# Redesigning a nanobody against SirA

SirA, here from Alphaproteobacteria, belongs to a family of small bacterial proteins related to the sulfur carrier TusA, and the sequence below may be one domain of it. The binder is a nanobody, a single antibody domain that reaches its target mainly through three loops, CDR1 to CDR3. Every structure and outcome described here is computed, and no experiment has yet checked any of them.

Target, SirA: MTKHEKFSPAPFQLDITSEVCPLTFVKTKLMLEKMPVNSTLEIRLKGKEPLKNVPNSILEHGYVILSFKPEEPYGALDRIHRLLVHKN

Starting nanobody: QVQLQESGGGLVQPGGSLRLSCAASGRSFSGAPKSWFRQAPGKEREFVAVALGDSGATFYADSVQGRFTVSRDDAKNTVYLQMNSLKPEDTAVYYCAIYDTRGNRIVKTYWGQGTQVTVSA

Predicted starting complex, target first:
């Protein structure tokens, strides 16, 4: 209980590691539009272009990024990352 | 009682540089995402840059990529925006935003009062 002072809902999940632009952003936007306000989305993504473009597009649409980290501590710069997005 | 104070704005010629600062007081925001936004006359407020606390990752609007650098000093509770190669279209009021988070949610967003940046010959 002490790791959460109040219960947080589990994040929604989206895996776009098999997608290319523009579907990476389109699928992300569609998911965020369906989600309740004050909820979160965890996205798995990889590749130079999605790693730059998906977070930028999220921010340009007024959503908030809480966390952006690679899944594995070592490897190529464009390896799988997890992106945690808050819909306010 | 949280207060965000932006500074560093002013009048500058095209091609010039400015460094904005946003100092928070009232509590620590170490680890929280810290952002810059701007609003030009007659336009909606737009995202400029963000510095994430967890990984150090930074993101920029396409219009400022390569010219602006966001950085943070969590010990000073401060986020910075270094603006180089300034253009007239960068003229705007610049605002900082700091997010109070609990786990995977935002509890509250704090906004500064804004600082004017004017780029004119």
């Amino acid at each position: 209980m002490t790791k959460h002072e109040k219960f947080s809902p589990a994040p929604f999940q989206l895996d776009i590691t098999s997608e290319v632009c523009p579907l990476t952003f389109v699928k992300t936007k569609l998911m965020l539009e369906k989600m309740p306000v004050n909820s979160t989305l965890e996205i798995r993504l990889k590749g130079k272009e999605p790693l730059k473009n998906v977070p930028n597009s999220i921010l340009e649409h007024g959503y908030v990024i809480l966390s952006f980290k690679p899944e594995e501590p070592y490897g190529a710069l464009d390896r799988i990352h997890r992106l945690l997005v808050h819909k306010n | 009682q949280v207060q965000l104070q932006e500074s560093g704005g002013g009048l500058v010629q095209p091609g010039g540089s400015l460094r904005l600062s946003c100092a928070a007081s009232g509590r620590s925001f170490s680890g929280a995402p810290k952002s810059w936004f701007r609003q030009a006359p007659g336009k909606e407020r737009e995202f400029v840059a963000v510095a994430l606390g967890d990984s150090g990752a930074t993101f920029y609007a396409d219009s400022v990529q390569g010219r602006f650098t966001v950085s943070r000093d969590d010990a000073k509770n401060t986020v910075y925006l270094q603006m180089n190669s300034l253009k007239p279209e960068d003229t705007a009021v610049y605002y900082c935003a700091i997010y109070d988070t609990r786990g995977n949610r935002i509890v509250k967003t704090y906004w500064g009062q804004g600082t004017q940046v004017t780029v004119s010959a």

Residues are numbered sequentially along each chain, not by an antibody scheme. The target site is mostly a strand surface. Its central stretch, V64 to K69, alternates between greasy residues (V64, I65, L66, F68) and polar ones (S67, K69). N38, T40, L84 and H86 lie on other strands, P55 and L59 on a helix, and P9 and P11 in a loop.

In the starting design, the nanobody's CDR2 covers one side: L52 and F59 sit on greasy target residues, while D54 and S55 hydrogen-bond around S67 and F68. CDR3 covers the other side through Y99, N104, R105 and I106, and P33 of CDR1 rests on L66. This design is the first current lead, and each mutant is compared with the lead of its moment.

1. The first mutant carries N104S, in CDR3. It is predicted to bind far more weakly, so the current lead stays. N104 hydrogen-bonds to T40 and to the backbone of P9 on the target. With serine, the model finds no placement it trusts, so the new contacts can't be read. Serine's side chain is shorter, which may leave it unable to span both partners.

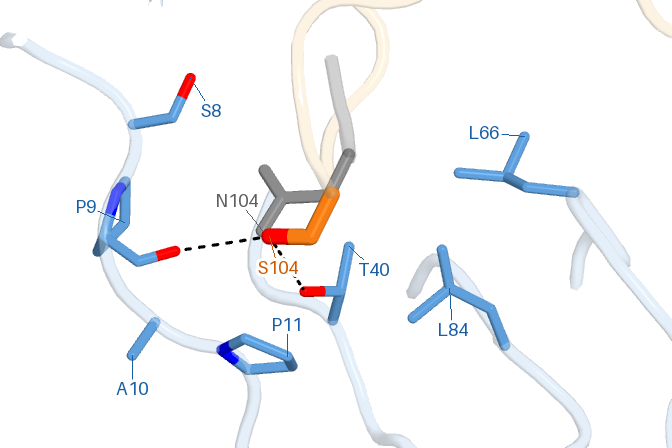
Close-up of N104S, with the old side chain in gray, the new one in orange and target residues in blue, including P9, P11 and T40. Throughout, dashed lines are the polar contacts of just the one model drawn; the text counts only contacts that most of the models share.

2. Next come G103Q and I106N, both in CDR3. This mutant too is predicted to bind far more weakly, and the lead is unchanged. I106 lies against V64, L66 and H86 of the target, while G103 only grazes S8. The mutant has no reliable modelled position. Placing a polar asparagine against V64 and L66 probably hurts, but G103Q came along, so the blame can't be assigned.

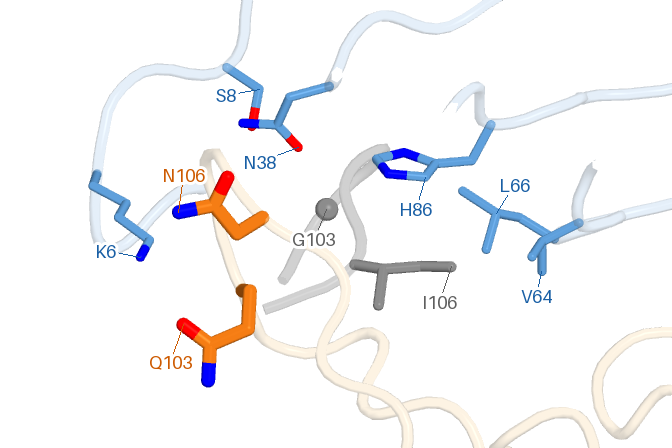
Close-up of G103Q and I106N laid onto the earlier design's pose, with target residues including V64, L66 and H86.

3. G103A and I106A shrink one of those positions and slightly enlarge the other. The pair is predicted to bind more weakly, and the lead holds. A106 touches N38 instead of V64, L66 and H86. The binder's neighboring V107 picks up L66 and H86, but D54 loses K69 and N104 loses its packing on T40. Alanine is probably too small to replace isoleucine's greasy surface.

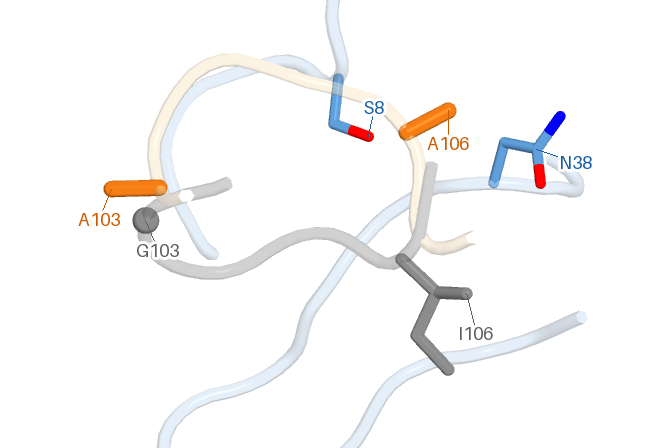
Close-up of G103A and I106A, with the old binder laid onto the new pose and target residues S8 and N38.

4. T101Y and R105K also fall in CDR3. Together they are predicted to bind more tightly, and this mutant becomes the current lead. T101 hardly meets the target, whereas Y101 lies on L66 and L84. R105 gives up P9, and K105 makes only slight contact with T40 and H86. The large aromatic ring of Y101 plausibly supplies the gain, though the two mutations were not separated.

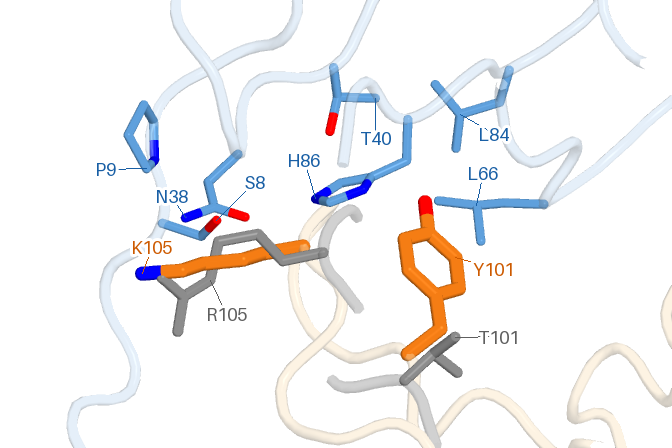
Close-up of T101Y and R105K, with target residues including P9, T40, L66 and L84.

5. L52F swaps one greasy CDR2 side chain for a larger, aromatic one. Predicted binding is essentially unchanged, so the lead keeps L52. Both side chains cover I65, S67 and F68 of the target. Around them, some contacts appear (A57 on F68, Y99 on L66) and others vanish (D54 on S67, F59 on I65). The site seems to accept either greasy shape here.

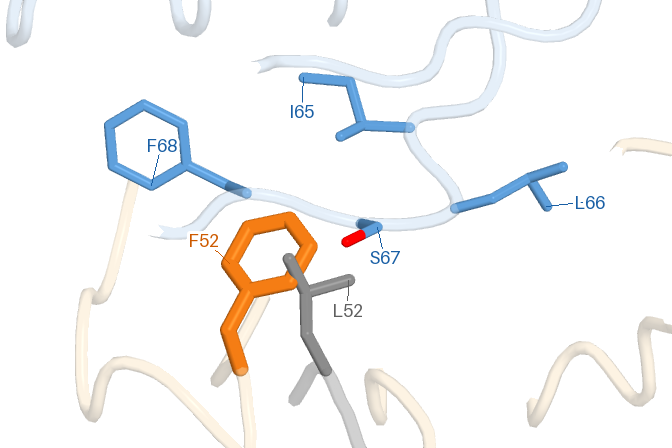
Close-up of L52F, with target residues I65, L66, S67 and F68.

6. I106T changes a single CDR3 residue. The mutant is predicted to bind far more weakly and is set aside. In the lead, I106 packs against V64, L66 and H86; with threonine, no dependable pose emerges. Threonine is not much smaller than isoleucine but carries a polar hydroxyl, which is likely a poor match for V64 and L66.

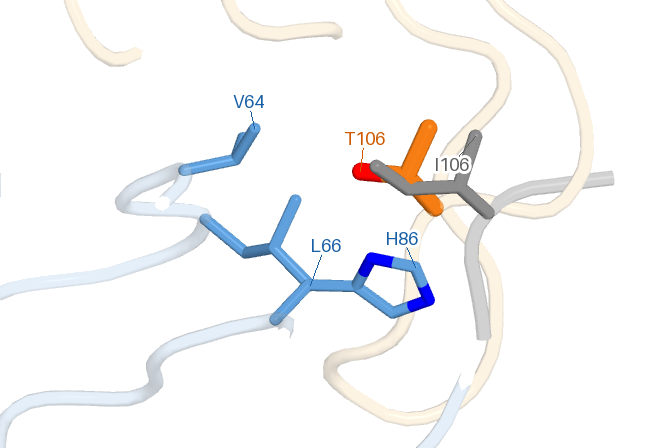
Close-up of I106T laid onto the earlier design's pose, with target residues V64, L66 and H86.

7. This mutant combines P33L in CDR1, L52M in CDR2 and N104K in CDR3. Its binding is predicted to be far weaker, and the lead remains. P33 touches L66, L52 covers I65, S67 and F68, and N104 sits on P11 while its backbone hydrogen-bonds to T40. The model gives no trustworthy replacement for these contacts. With three loops altered at once, no single cause can be named.

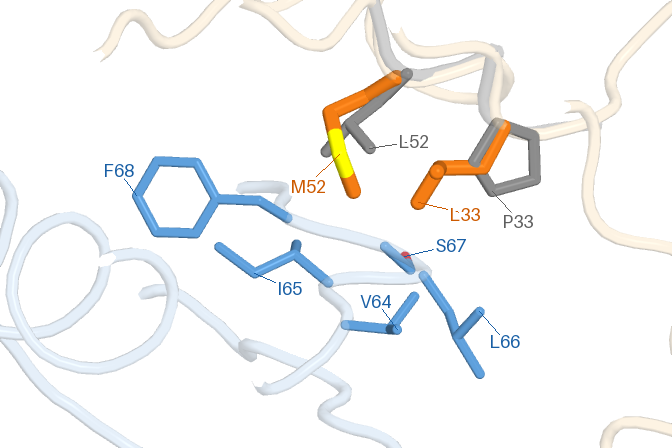
Close-up of P33L and L52M laid onto the earlier design's pose, with target residues including I65, L66 and F68.

8. Y99F removes one hydroxyl from a CDR3 ring. Tighter binding is predicted, and F99 joins the current lead. The ring stays on V64 before and after. N104 gains packing on T40, while I106 loses V64. Since V64 is greasy and Y99 had no recorded hydrogen bond to the target, the plainer ring probably suits this spot better.

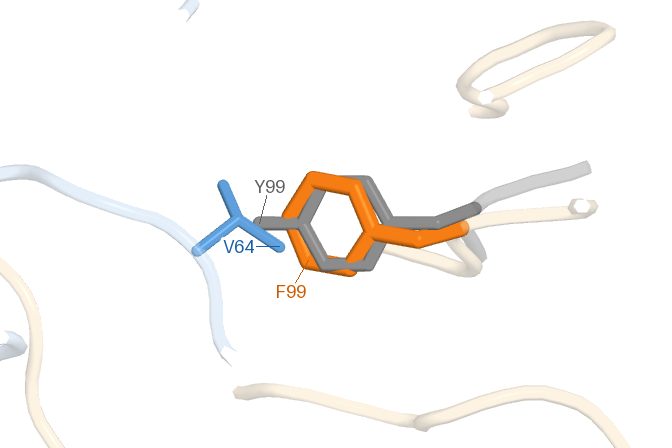
Close-up of Y99F, with target residue V64.

9. D54N, S55D and F59L all fall in CDR2. The triple mutant is predicted to bind far more weakly, leaving the lead in place. D54 hydrogen-bonds to S67, S55 to the backbone of F68, and F59 spreads over P55, L59, I65 and F68. None of these contacts can be followed into the mutant, whose pose is uncertain. F59L gives up an aromatic ring, but its share of the loss is unknown.

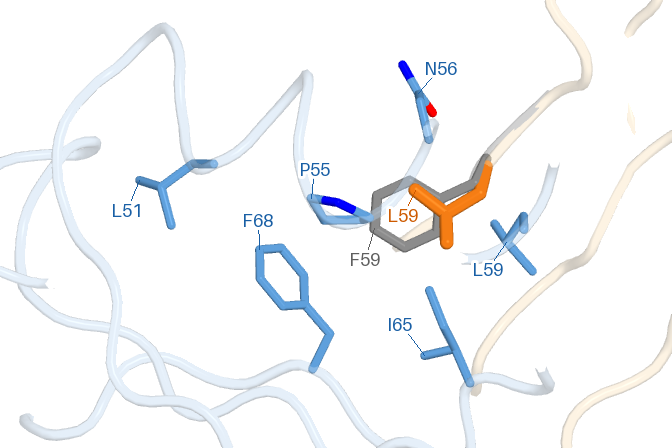
Close-up of F59L laid onto the earlier design's pose, with target residues including P55, L59, I65 and F68.

10. D54L, G103M and N104H span CDR2 and CDR3. The prediction is again far weaker binding, and nothing is carried forward. Leucine's side chain can't hydrogen-bond to S67 as D54 does, which may contribute. N104 contacts P11 and T40 in the lead, and G103 merely brushes L84. The mutant's pose is too unsure to show what H104 or M103 does.

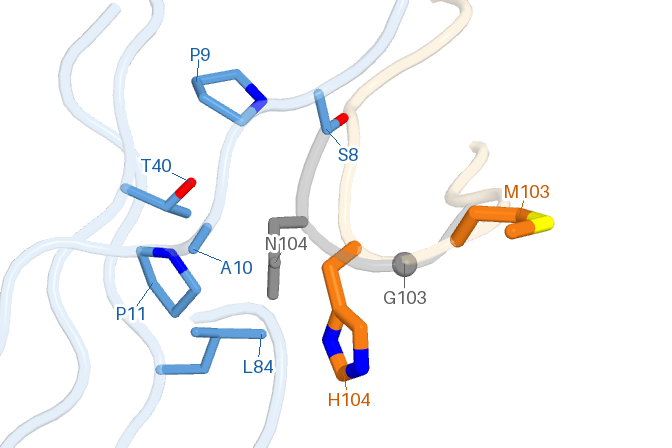
Close-up of G103M and N104H laid onto the earlier design's pose, with target residues including P11, T40 and L84.

11. S55D and Y101V pair a CDR2 mutation with a CDR3 one. Far weaker binding is predicted, so the lead stands. D55 keeps the hydrogen bond to the backbone of F68 and adds contact with K69, yet D54 loses S67 entirely. V101 still touches L66 but no longer hydrogen-bonds to its backbone, as Y101 does. Two adjacent negative charges, D54 and D55, may disturb each other.

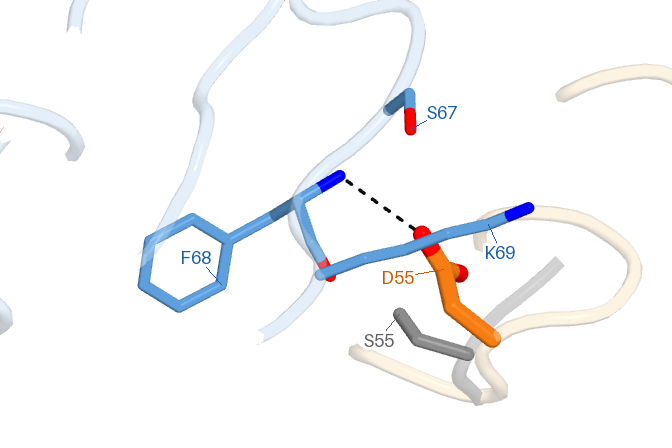
Close-up of S55D, with target residues S67, F68 and K69.

12. Y101K tests position 101 by itself. The mutant is predicted to bind more weakly, and Y101 stays in the lead. K101 still lies along L66, but the hydrogen bond to that residue's backbone is gone, as is N104's packing on T40. A charged, flexible lysine is probably a poorer partner for greasy L66 than an aromatic ring.

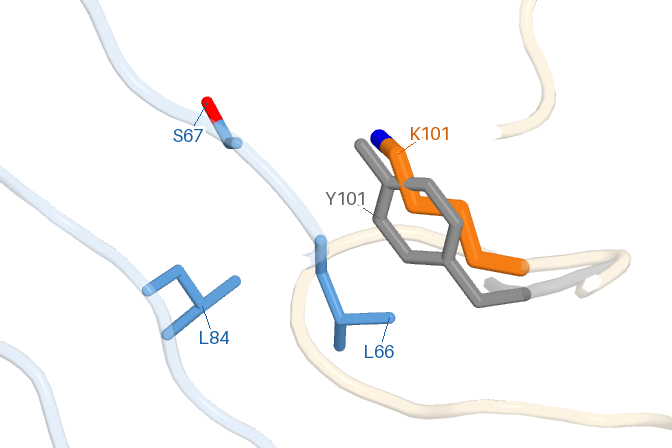
Close-up of Y101K, with target residues L66, S67 and L84.

13. G103N, N104L and I106V rework the tip and far end of CDR3. The trio is predicted to bind more tightly and becomes the current lead. L104 packs on P11 and L84, and its backbone still hydrogen-bonds to T40. V106 keeps L66 and H86, while N103 has no lasting contact. Y101 gains L84 but loses its hydrogen bond to L66. Greasy L104 meeting greasy P11 and L84 is a likely contributor, though not an isolated one.

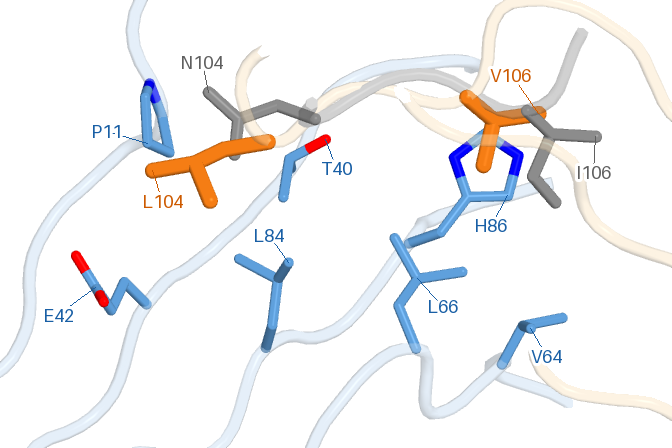
Close-up of N104L and I106V, with target residues including P11, T40, L66, L84 and H86.

14. P33L, F99D and Y101I change CDR1 and two CDR3 rings. This mutant is predicted to bind far more weakly, and the lead is kept. P33 rests on L66, F99 on V64, and Y101 on L66 and L84; the mutant has no convincing pose. A negative charge at 99 would face greasy V64, a probable penalty, but the other two mutations may matter as well.

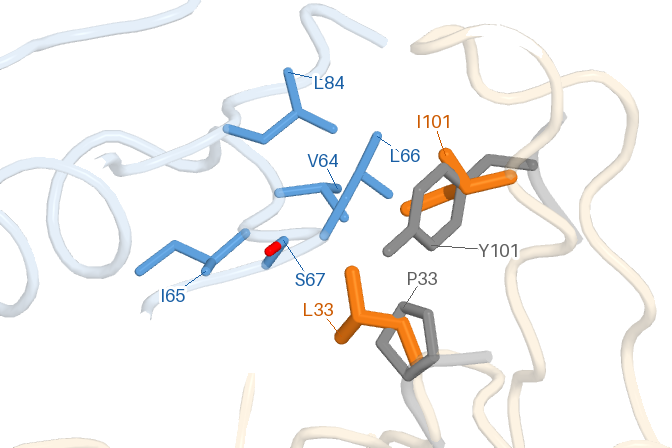
Close-up of P33L and Y101I laid onto the earlier design's pose, with target residues including L66 and L84.

15. F99L, Y101F and V106I exchange greasy or aromatic CDR3 residues for similar ones. Even so, binding is predicted to be far weaker, and the lead is unchanged. F101 holds L66 and L84, but L99 only skims V64, I106 drops L66, and L104 loses L84. Losing the ring at 99 may explain part of this. Isoleucine at 106 served in earlier leads, so it is not plainly at fault.

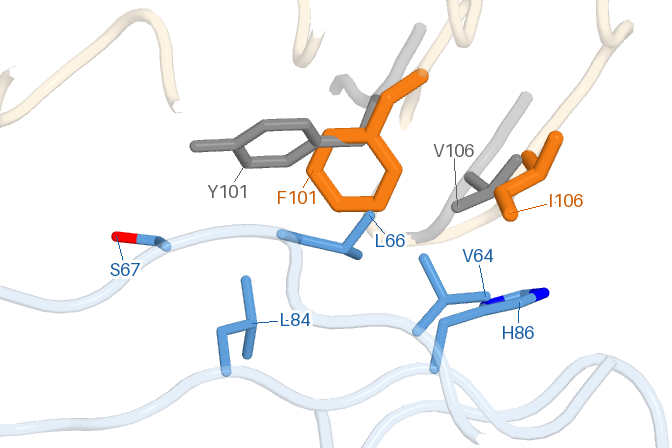
Close-up of Y101F and V106I, with target residues including L66, L84 and H86.

16. P33N and L104G come next, in CDR1 and CDR3. The predicted result is far weaker binding, with no change of lead. N33 stays on L66 and even gains a hydrogen bond to its backbone. G104, by contrast, has only faint contact with P11 and T40, losing L84 and the backbone hydrogen bond. Glycine has no side chain to cover the greasy patch, a likely cost.

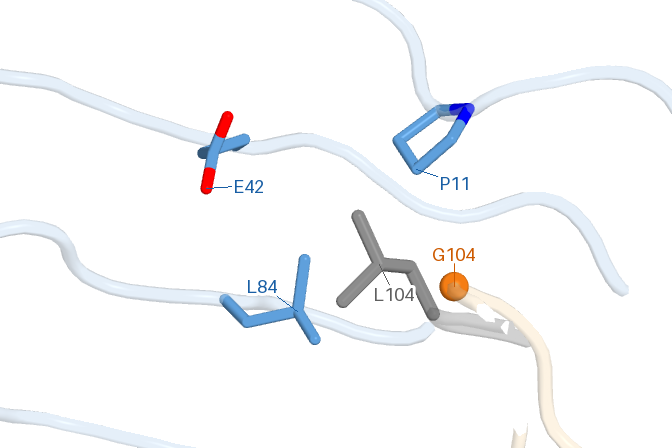
Close-up of L104G, with target residues P11, E42 and L84.

17. S55L and F99M place greasy side chains in CDR2 and CDR3. Binding is predicted to weaken greatly, and the lead stays. M99 covers V64 and adds L66, so lost contact there doesn't explain the drop. L55 moves onto K69 and P70, and its side chain can't replace the hydrogen bond from S55 to the backbone of F68, which may be the larger problem.

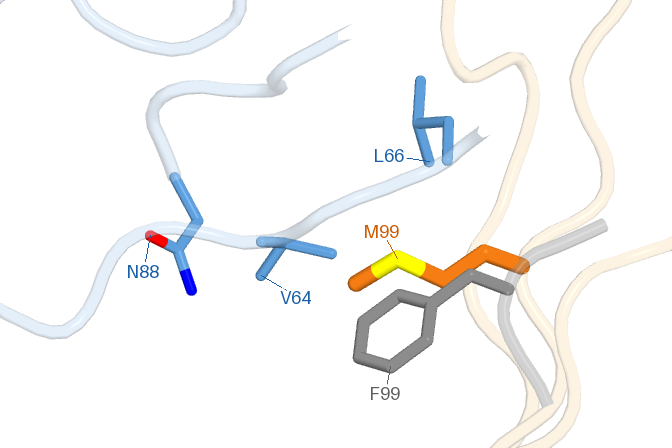
Close-up of F99M, with target residues V64, L66 and N88.

18. D54G, F59Y and L104H touch three contact positions. The mutant is predicted to bind far more weakly, and the current lead remains. D54 supplies the hydrogen bond to S67, F59 covers P55, L59, I65 and F68, and L104 packs on P11 and L84. The modelled pose is unreliable. Glycine can't offer D54's side-chain hydrogen bond, but the separate effects remain tangled.

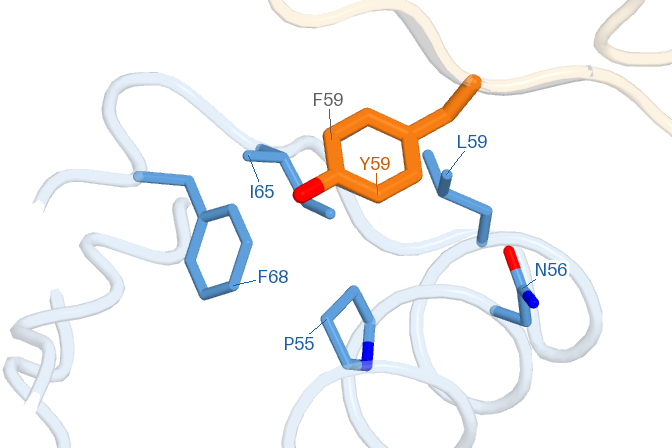
Close-up of F59Y laid onto the earlier design's pose, with target residues including P55, L59, I65 and F68.

The best design is therefore the mutant from paragraph 13. Relative to the start it carries Y99F, T101Y, G103N, N104L, R105K and I106V, and it is predicted to bind far more tightly.

Final nanobody: QVQLQESGGGLVQPGGSLRLSCAASGRSFSGAPKSWFRQAPGKEREFVAVALGDSGATFYADSVQGRFTVSRDDAKNTVYLQMNSLKPEDTAVYYCAIFDYRNLKVVKTYWGQGTQVTVSA

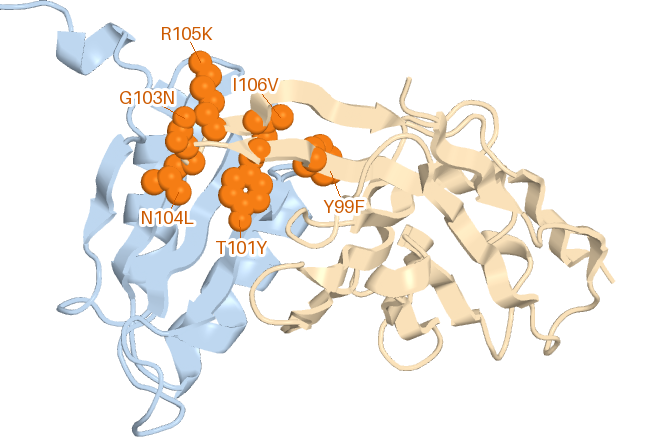
The whole final complex, with the target in pale blue, the binder in pale orange and the side chains that differ from the start as orange spheres.

What does this target want from a binder? In CDR3, the predictions favor greasy contact with V64, L66 and L84. Position 99 does best as phenylalanine: the gain over tyrosine comes from a mutation tested alone, while D, L and M fail only in company. At 101, tyrosine is favored; lysine alone is worse, and V, I and F appear only in losing combinations. Position 106 calls for isoleucine or valine. Threonine alone is costly there, and the mutants carrying asparagine or alanine also lose.

Position 104 is less simple. Asparagine works and serine alone does not, yet leucine belongs to the best design, where it reaches P11 and L84. Mutants with K, H or G there all lose, always alongside other mutations.

In CDR2, the predictions favor keeping D54 and S55 as small polar partners for S67 and the backbone of F68, F59 as a broad greasy cover, and L52 or a similar greasy residue. P33 in CDR1 also looks worth keeping. Apart from L52F, every mutation at these positions was tested in combination, so this advice is tentative. The clearest things to avoid are polar or charged groups facing V64 and L66, and the loss of side chains that cover the greasy patches.